# Nanobody substitutions against a polymerase beta nucleotidyltransferase domain

The target is a polymerase beta nucleotidyltransferase domain-containing protein from Bacillota.

Target sequence: MNFGISSKSMEMIINTLMGKKEIEKAAIFGSRSMGNYKNGSDIDIVVYGTYITQEIVNQLSIELNELLPLPYYFDIVHYEALTHDGLKEHIDKFSKTFYNIKS

Starting nanobody, numbered sequentially along the chain: QVQLQESGGGLVQAGGSLRLSCAASERSISGFRMGWYRQAPGKEREFVATIRPDGNTYYADSVKGRFTISRDNAKNTVYLQMNSLKPEDTAVYYCAALDLGSYPADIYWGQGTQVTVSS

The two are predicted to dock like this:
């Protein structure tokens, strides 16, 4: 499952996540997780981890959107910081995990 | 599950060499993308090198030409040959395994080995 993301781009995304030790899991949500995306649709990523700070989220967003040569726009959300039940329910129902730290 | 154990770290003078090893157990690493990452005090963990199952390698610009990643699937081990070491290479070095045969891709980390490069 590639969510409309090239293999090279997915590798860059994963390598970036691996640099943030606070990130324990990451999933794609929104249109790309449901298969109804269009060309130019944002990539919506939820990251999980109780020690993730807003600074970490901001740094990840800068790296993916501005520093790496990725042809996508990324929206990064921290699961444990969510206050909206509707978004939380969407993520719980429809997100697809692509990054998972086992040990 | 896979267990990763790094070794080969230590104190070395600038210009010197070290070879890190990452021994894997519980499972064969033949289908894994293996990699080395490092974390210096006060810095975020950074990518160093990866090697894919087909032998294809990638390096961070800061180590390209000085470091070589390799794998020996028969020994279930990954290596990082570090030459021309500099004080800025001082860090804890971590081995990582990405299971390309699973979805979601499962990621396993070693415990780390300290490399200290003195001037």
């Amino acid at each position: 499952m590639n969510f409309g993301i090239s293999s090279k781009s997915m590798e860059m995304i994963i390598n970036t996540l691996m640099g943030k030790k606070e990130i324990e899991k990451a999933a794609i949500f929104g249109s790309r997780s449901m298969g109804n995306y269009k060309n130019g649709s944002d990539i919506d990523i939820v990251v999980y981890g109780t020690y993730i700070t807003q600074e970490i989220v901001n740094q990840l967003s800068i790296e993916l959107n501005e520093l790496l040569p990725l042809p996508y726009y990324f929206d990064i959300v921290h699961y444990e910081a969510l206050t909206h039940d509707g978004l939380k329910e969407h993520i719980d129902k429809f997100s697809k995990t692509f990054y998972n730290i086992k040990s | 599950q896979v267990q990763l154990q790094e070794s080969g770290g230590g104190l070395v003078q600038a210009g010197g060499s070290l070879r890190l090893s990452c021994a894997a157990s519980e499972r064969s690493i033949s289908g894994f993308r293996m990699g080395w990452y490092r974390q210096a005090p006060g810095k975020e963990r950074e990518f160093v090198a990866t090697i894919r199952p087909d032998g294809n390698t990638y390096y961070a610009d800061s180590v390209k030409g000085r470091f070589t990643i390799s794998r020996d699937n028969a020994k279930n081990t990954v290596y990082l040959q570090m030459n021309s070491l500099k004080p800025e290479d001082t860090a804890v070095y971590y081995c990582a395994a990405l299971d390309l045969g699973s979805y979601p891709a499962d990621i396993y980390w070693g415990q780390g080995t300290q490399v200290t490069v003195s001037s």

All structures and effects on binding here are computational predictions, not measurements.

## Trial 1: Tyrosine 103 to aspartate

Tyr103, in the binder's CDR3 loop, rests against target Met1. How does predicted affinity change with aspartate there?

It falls, and the starting design remains the current lead. The variant cannot be placed reliably on the target, so its contacts offer no explanation.

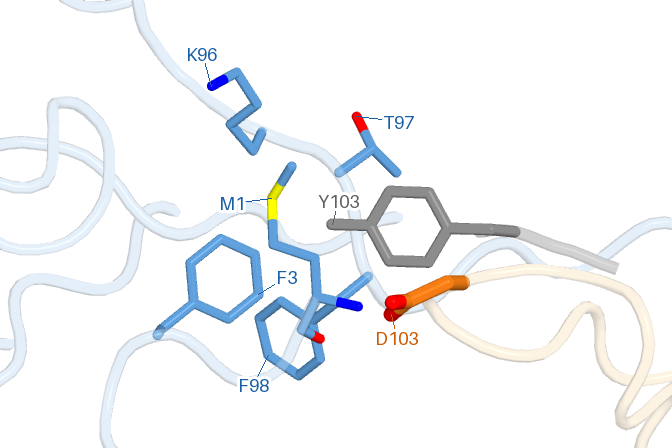
Tyrosine 103 to aspartate, overlaid on the earlier pose near target Met1, Thr97 and Phe98, with the old side chain gray, the new one orange and target residues blue. Throughout, dashed lines are the polar contacts of just the one model drawn; only those that persist from model to model count as bonds in the text.

## Trial 2: Isoleucine 107 to tyrosine

Binder Ile107 nestles among target Met18, Tyr99 and Ile101, while its backbone hydrogen-bonds to those of target Asn100 and Lys102. Could tyrosine weaken the interaction?

Yes, it is predicted to weaken it greatly, so isoleucine stays. No dependable binding arrangement emerges. The aromatic ring may be too large for this hydrophobic space.

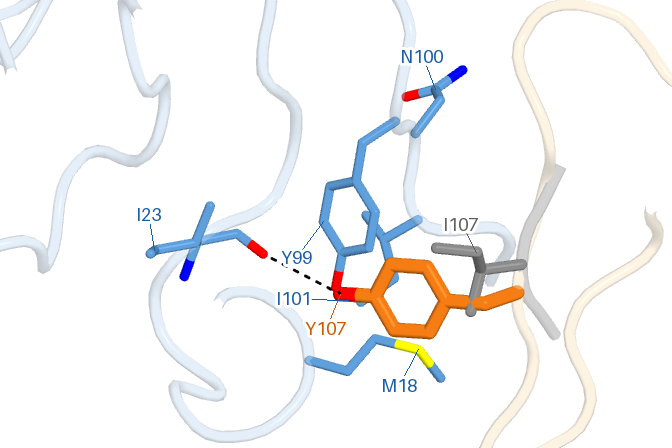
Isoleucine 107 to tyrosine, with target Met18, Tyr99 and Ile101.

## Trial 3: Proline 104 to valine

Pro104 in CDR3 lies against Thr97 and Phe98 on a target strand. Does the valine variant retain less affinity than the current lead?

No, it is predicted to hold much more, and it becomes the current lead. Valine touches the same residues, while binder Ala105 gains backbone hydrogen bonds with target Phe98 and Asn100, and binder Leu98 meets target Met18. Proline restricts the backbone, whereas valine favors an extended shape, which probably helps CDR3 pair with the strand.

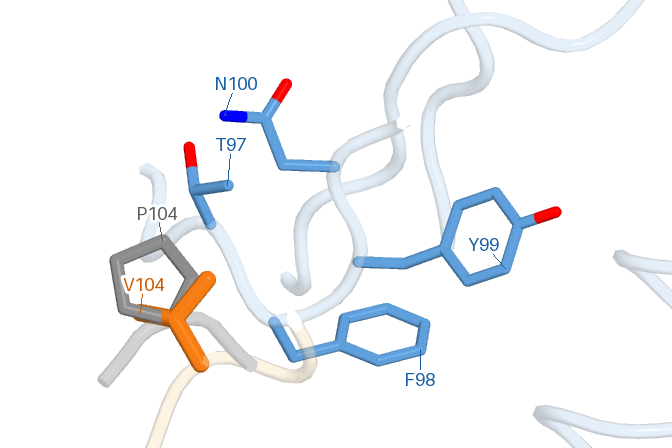
Proline 104 to valine, beside target Thr97 through Asn100.

## Trial 4: Aspartate 106 to serine

Binder Asp106 sits against target Lys102. Is binding gained or reduced with serine?

Predicted binding is sharply reduced, and aspartate is kept. Serine still touches the lysine, but the backbone hydrogen bond between binder Trp109 and target Ser103 disappears. A negative charge near the lysine may help hold this stretch in place.

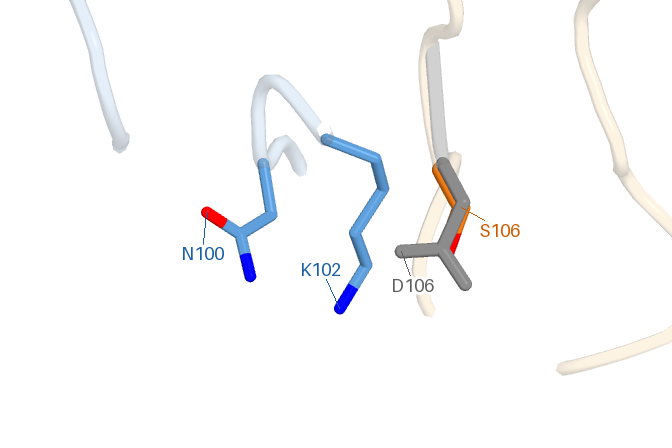
Aspartate 106 to serine, with target Asn100 and Lys102.

## Trial 5: Isoleucine 107 to glutamine

Binder Ile107 contacts Met18 on a target helix and Tyr99 and Ile101 on the target strand. What happens to predicted affinity with glutamine?

It falls steeply, leaving the current lead unchanged. The variant's placement is uncertain, but a polar amide would probably be costly to bury among these largely nonpolar side chains.

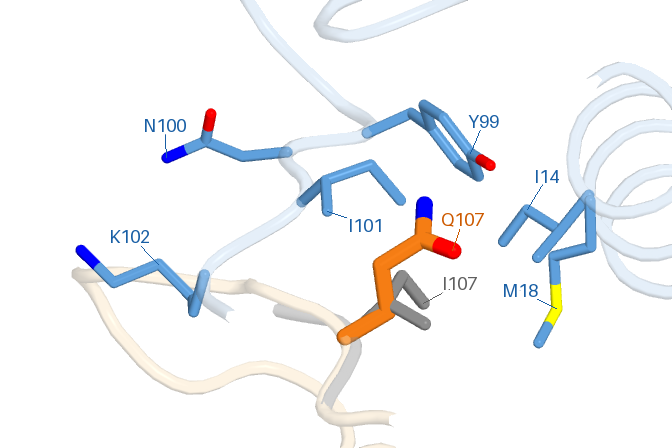
Isoleucine 107 to glutamine, overlaid on the earlier pose near target Met18, Tyr99 and Ile101.

## Trial 6: Phenylalanine 32 to leucine

Phe32, in the binder's CDR1, makes no lasting contact with the target. Could leucine weaken the interaction?

That is unlikely: it is predicted to strengthen it, and the substitution is carried forward. Leu32 has no consistent target contact either, but binder Ala105 now touches target Ile14, while binder Arg33 loses its hydrogen bond to target Asn15. The effect seems indirect, perhaps a change in how the loops settle.

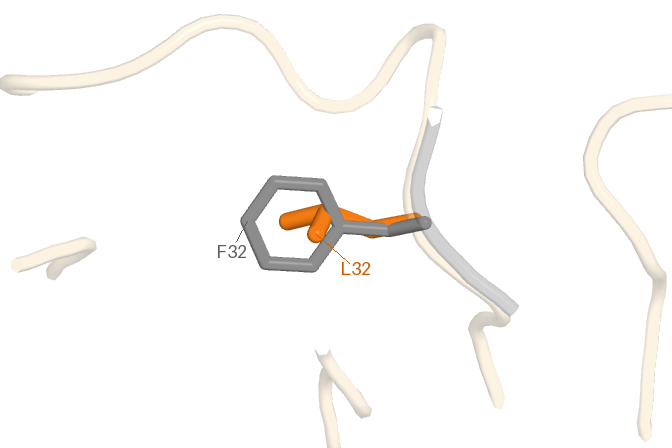
Phenylalanine 32 to leucine, with no target residue near enough to show.

## Trial 7: Alanine 105 to glutamate

Binder Ala105 touches target Ile14 and pairs through its backbone with target Phe98 and Asn100. Does the glutamate variant retain less affinity than the current lead?

Yes, far less by prediction, so alanine stays. Glutamate keeps those contacts and binder Arg33 now presses against target Glu11, but binder Trp109 loses its backbone bond to target Ser103. A long, charged side chain probably fits poorly beside the nonpolar isoleucine.

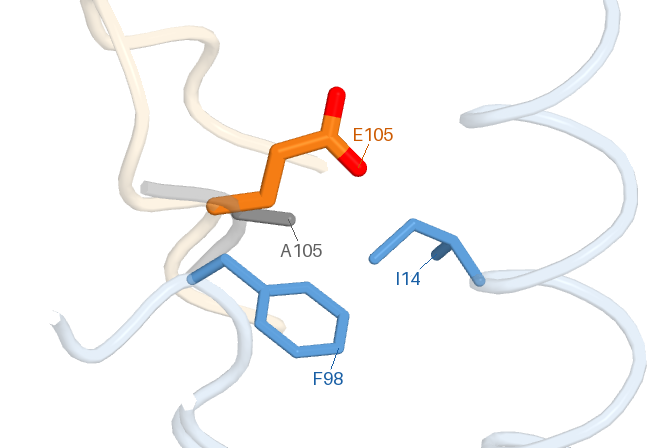
Alanine 105 to glutamate, with target Ile14 and Phe98.

## Trial 8: Isoleucine 107 to tyrosine

With Val104 and Leu32 in the binder, Ile107 still sits among target Met18, Tyr99 and Ile101. Is binding gained or reduced with tyrosine in this setting?

Modelled binding is greatly reduced, and the substitution is dropped. Again there is no trustworthy placement, suggesting that the intervening changes make no room for the ring.

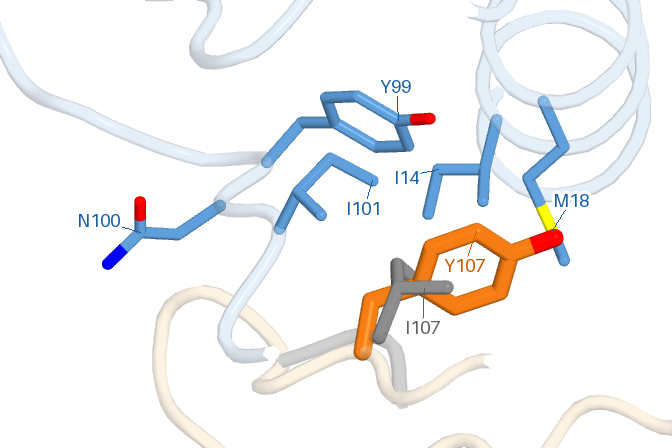
Isoleucine 107 to tyrosine, overlaid on the earlier pose near target Met18, Tyr99 and Ile101.

## Trial 9: Tyrosine 108 to glutamine

Binder Tyr108 leans on target Lys102. How does predicted affinity respond to glutamine?

It falls sharply, so tyrosine is retained. The nanobody docks differently, and Gln108 finds no stable partner on the target. The ring probably gives the lysine's hydrocarbon stem a broad surface that glutamine cannot supply.

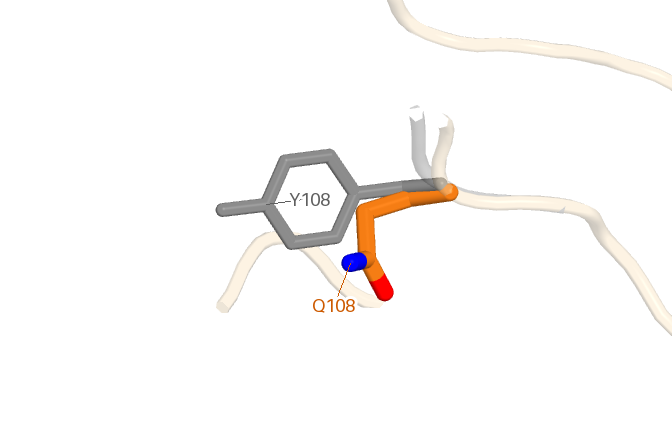
Tyrosine 108 to glutamine, with the earlier binder overlaid on the new pose and no target residue near enough to show.

## Trial 10: Glycine 101 to serine

Gly101, in the binder's CDR3, has no persistent target contact. Could serine weaken the interaction?

Probably not: stronger binding is predicted, and this variant becomes the current lead. Serine has no persistent contact either, so contacts do not explain the gain. Replacing flexible glycine may steady the loop.

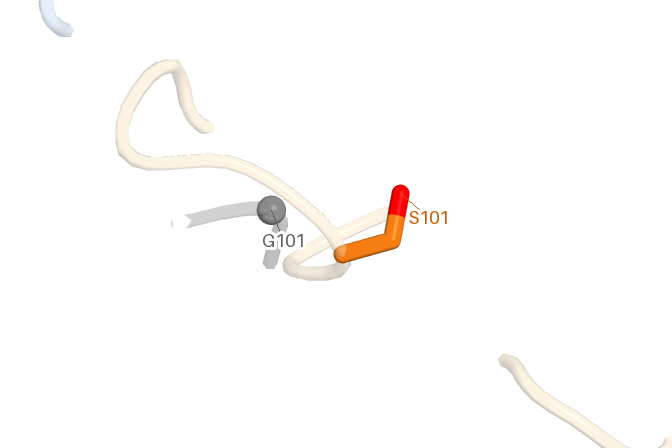
Glycine 101 to serine, with no target residue within drawing range.

## Trial 11: Valine 104 to leucine

Binder Val104 rests on target Thr97 and Phe98. Does the leucine variant retain less affinity than the current lead?

Yes, it is expected to retain less, and valine stays. Leucine keeps both contacts and also reaches target Tyr99, while binder Glu44 stops packing against target Lys20. Valine's branching next to the backbone may suit strand pairing better than either leucine or proline does.

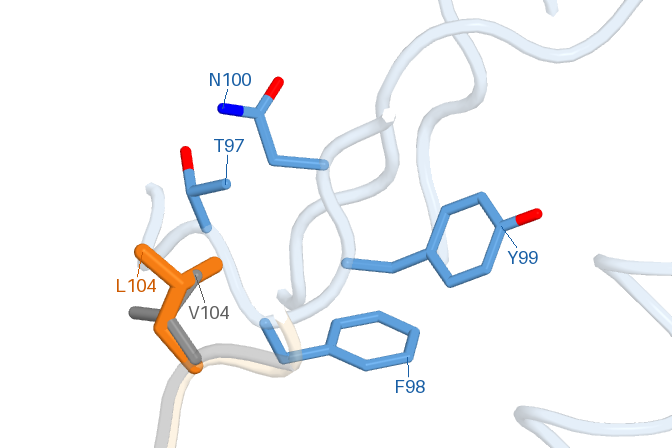
Valine 104 to leucine, beside target Thr97 through Asn100.

## Trial 12: Tyrosine 103 to aspartate

In the current lead, Tyr103 still touches target Met1. Is binding gained or reduced with aspartate now?

Neither: predicted binding is about the same, and tyrosine is kept. Aspartate hydrogen-bonds to the backbone of target Met1, which may offset the lost packing. The same substitution lowers predicted affinity in the starting design, so a better-anchored CDR3 may be more forgiving.

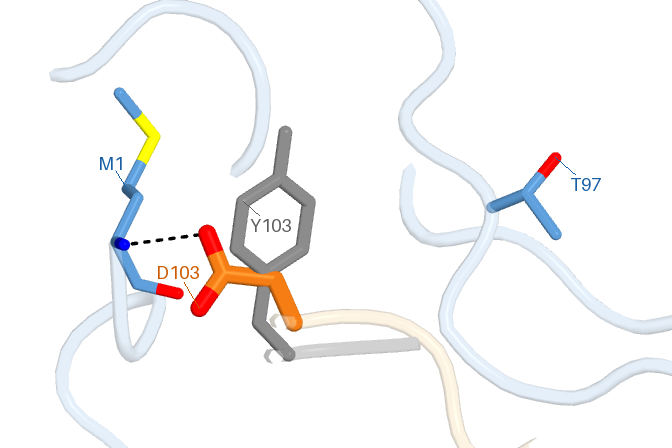
Tyrosine 103 to aspartate, with target Met1 and Thr97.

## Trial 13: Tyrosine 108 to glutamine

Binder Tyr108 lies against target Lys102. How does glutamine change predicted affinity now that the binder carries Ser101?

It again falls a long way, and the current lead stands. This time no reliable complex is modelled. The serine apparently cannot make up for the missing ring.

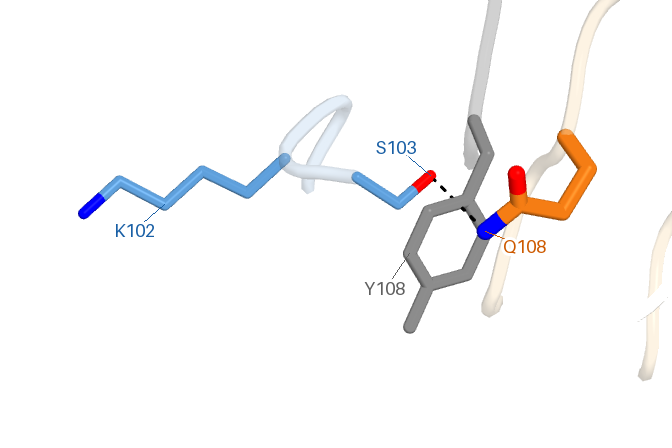
Tyrosine 108 to glutamine, with target Lys102 and Ser103.

## Trial 14: Tyrosine 108 to threonine

Threonine is short, branched and common in strands. Could it weaken the interaction by replacing binder Tyr108 against target Lys102?

Yes, a large weakening is predicted, so tyrosine stays. Threonine only grazes the lysine, which binder Gln1 now touches, and binder Trp109 loses its backbone bond to target Ser103. As with glutamine, the likely problem is the loss of aromatic surface.

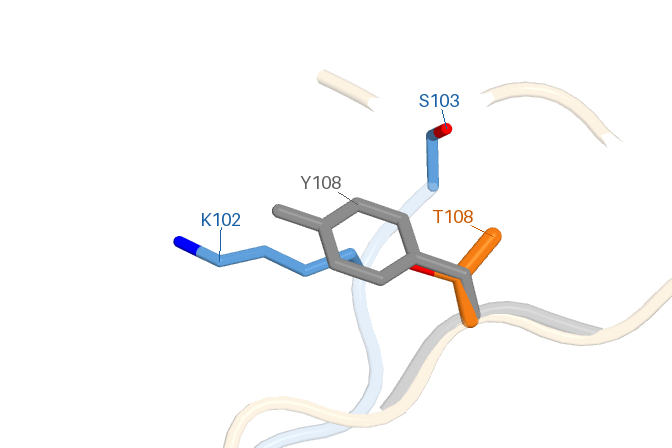
Tyrosine 108 to threonine, with target Lys102 and Ser103.

## Trial 15: Alanine 105 to serine

The small side chain of binder Ala105 sits by target Ile14. Does the serine variant retain less affinity than the current lead?

Yes, its computed affinity is much lower, and alanine remains. The backbone bonds to target Phe98 and Asn100 survive, but the Ile14 contact goes, as does that between binder Phe47 and target Asn15. Together with the glutamate result, this suggests that the site disfavors polarity even in a small side chain.

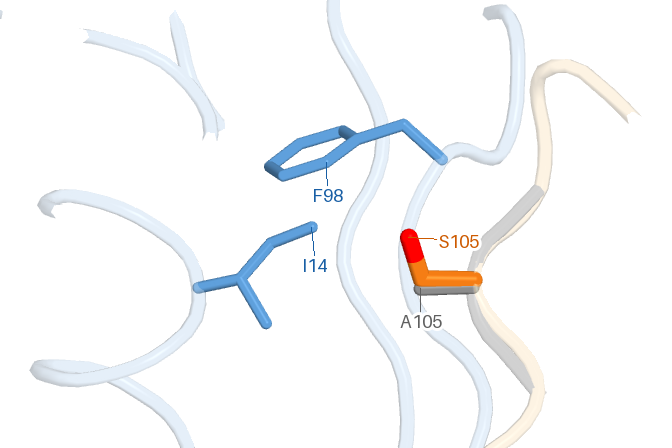
Alanine 105 to serine, with target Ile14 and Phe98.

## Trial 16: Arginine 33 to isoleucine

Arg33, in the binder's CDR1, forms a salt bridge with target Glu11. Is binding gained or reduced with isoleucine?

Predicted binding is reduced, and arginine is kept. The shorter, uncharged isoleucine makes no regular target contact, so the missing salt bridge is the likely cause.

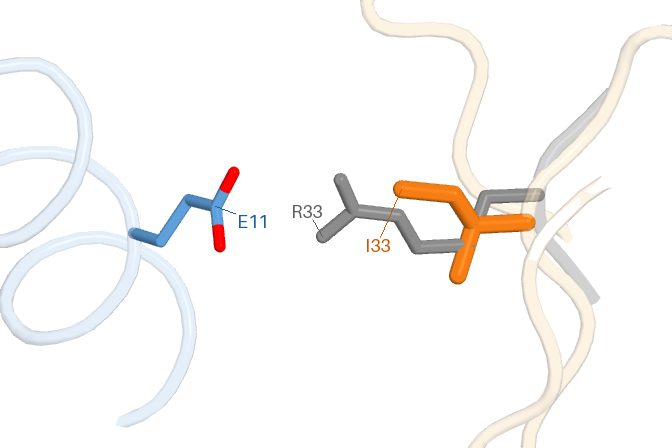
Arginine 33 to isoleucine, with target Glu11.

## The resulting design

The best design combines proline 104 to valine, phenylalanine 32 to leucine and glycine 101 to serine. Its predicted binding is far better than that of the start, and its interface is modelled with confidence.

Final sequence: QVQLQESGGGLVQAGGSLRLSCAASERSISGLRMGWYRQAPGKEREFVATIRPDGNTYYADSVKGRFTISRDNAKNTVYLQMNSLKPEDTAVYYCAALDLSSYVADIYWGQGTQVTVSS

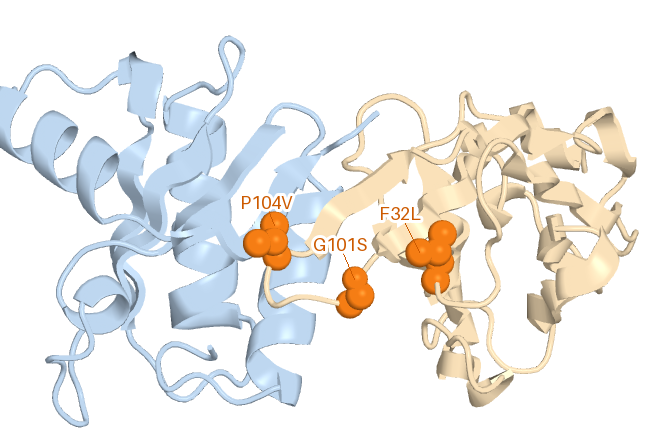
The whole final complex, with the target pale blue, the binder pale orange and the side chains that differ from the start as orange spheres.

## What this target wants from a binder

The predictions favor a CDR3 that pairs with the target backbone from Phe98 to Ser103, through binder Ala105, Ile107 and Trp109. Along this stretch of the binder, they prefer valine at 104, a small nonpolar residue at 105 and a branched aliphatic one at 107. Beside target Lys102, they favor an acidic residue at binder position 106 and an aromatic ring at 108.

They also favor a positive charge at binder position 33, facing target Glu11. Binder Arg52 pairs with the same glutamate, and binder Tyr37, Arg45, Leu98 and Trp109 gather around target Met18, though no trial tests these positions. Binder Leu32 and Ser101 appear to help indirectly, while position 103 accepts aspartate only in the improved design.

The predictions argue against proline or leucine at binder position 104, polar side chains at 105, bulky or polar ones at 107, and removing the charge at 33 or 106 or the ring at 108.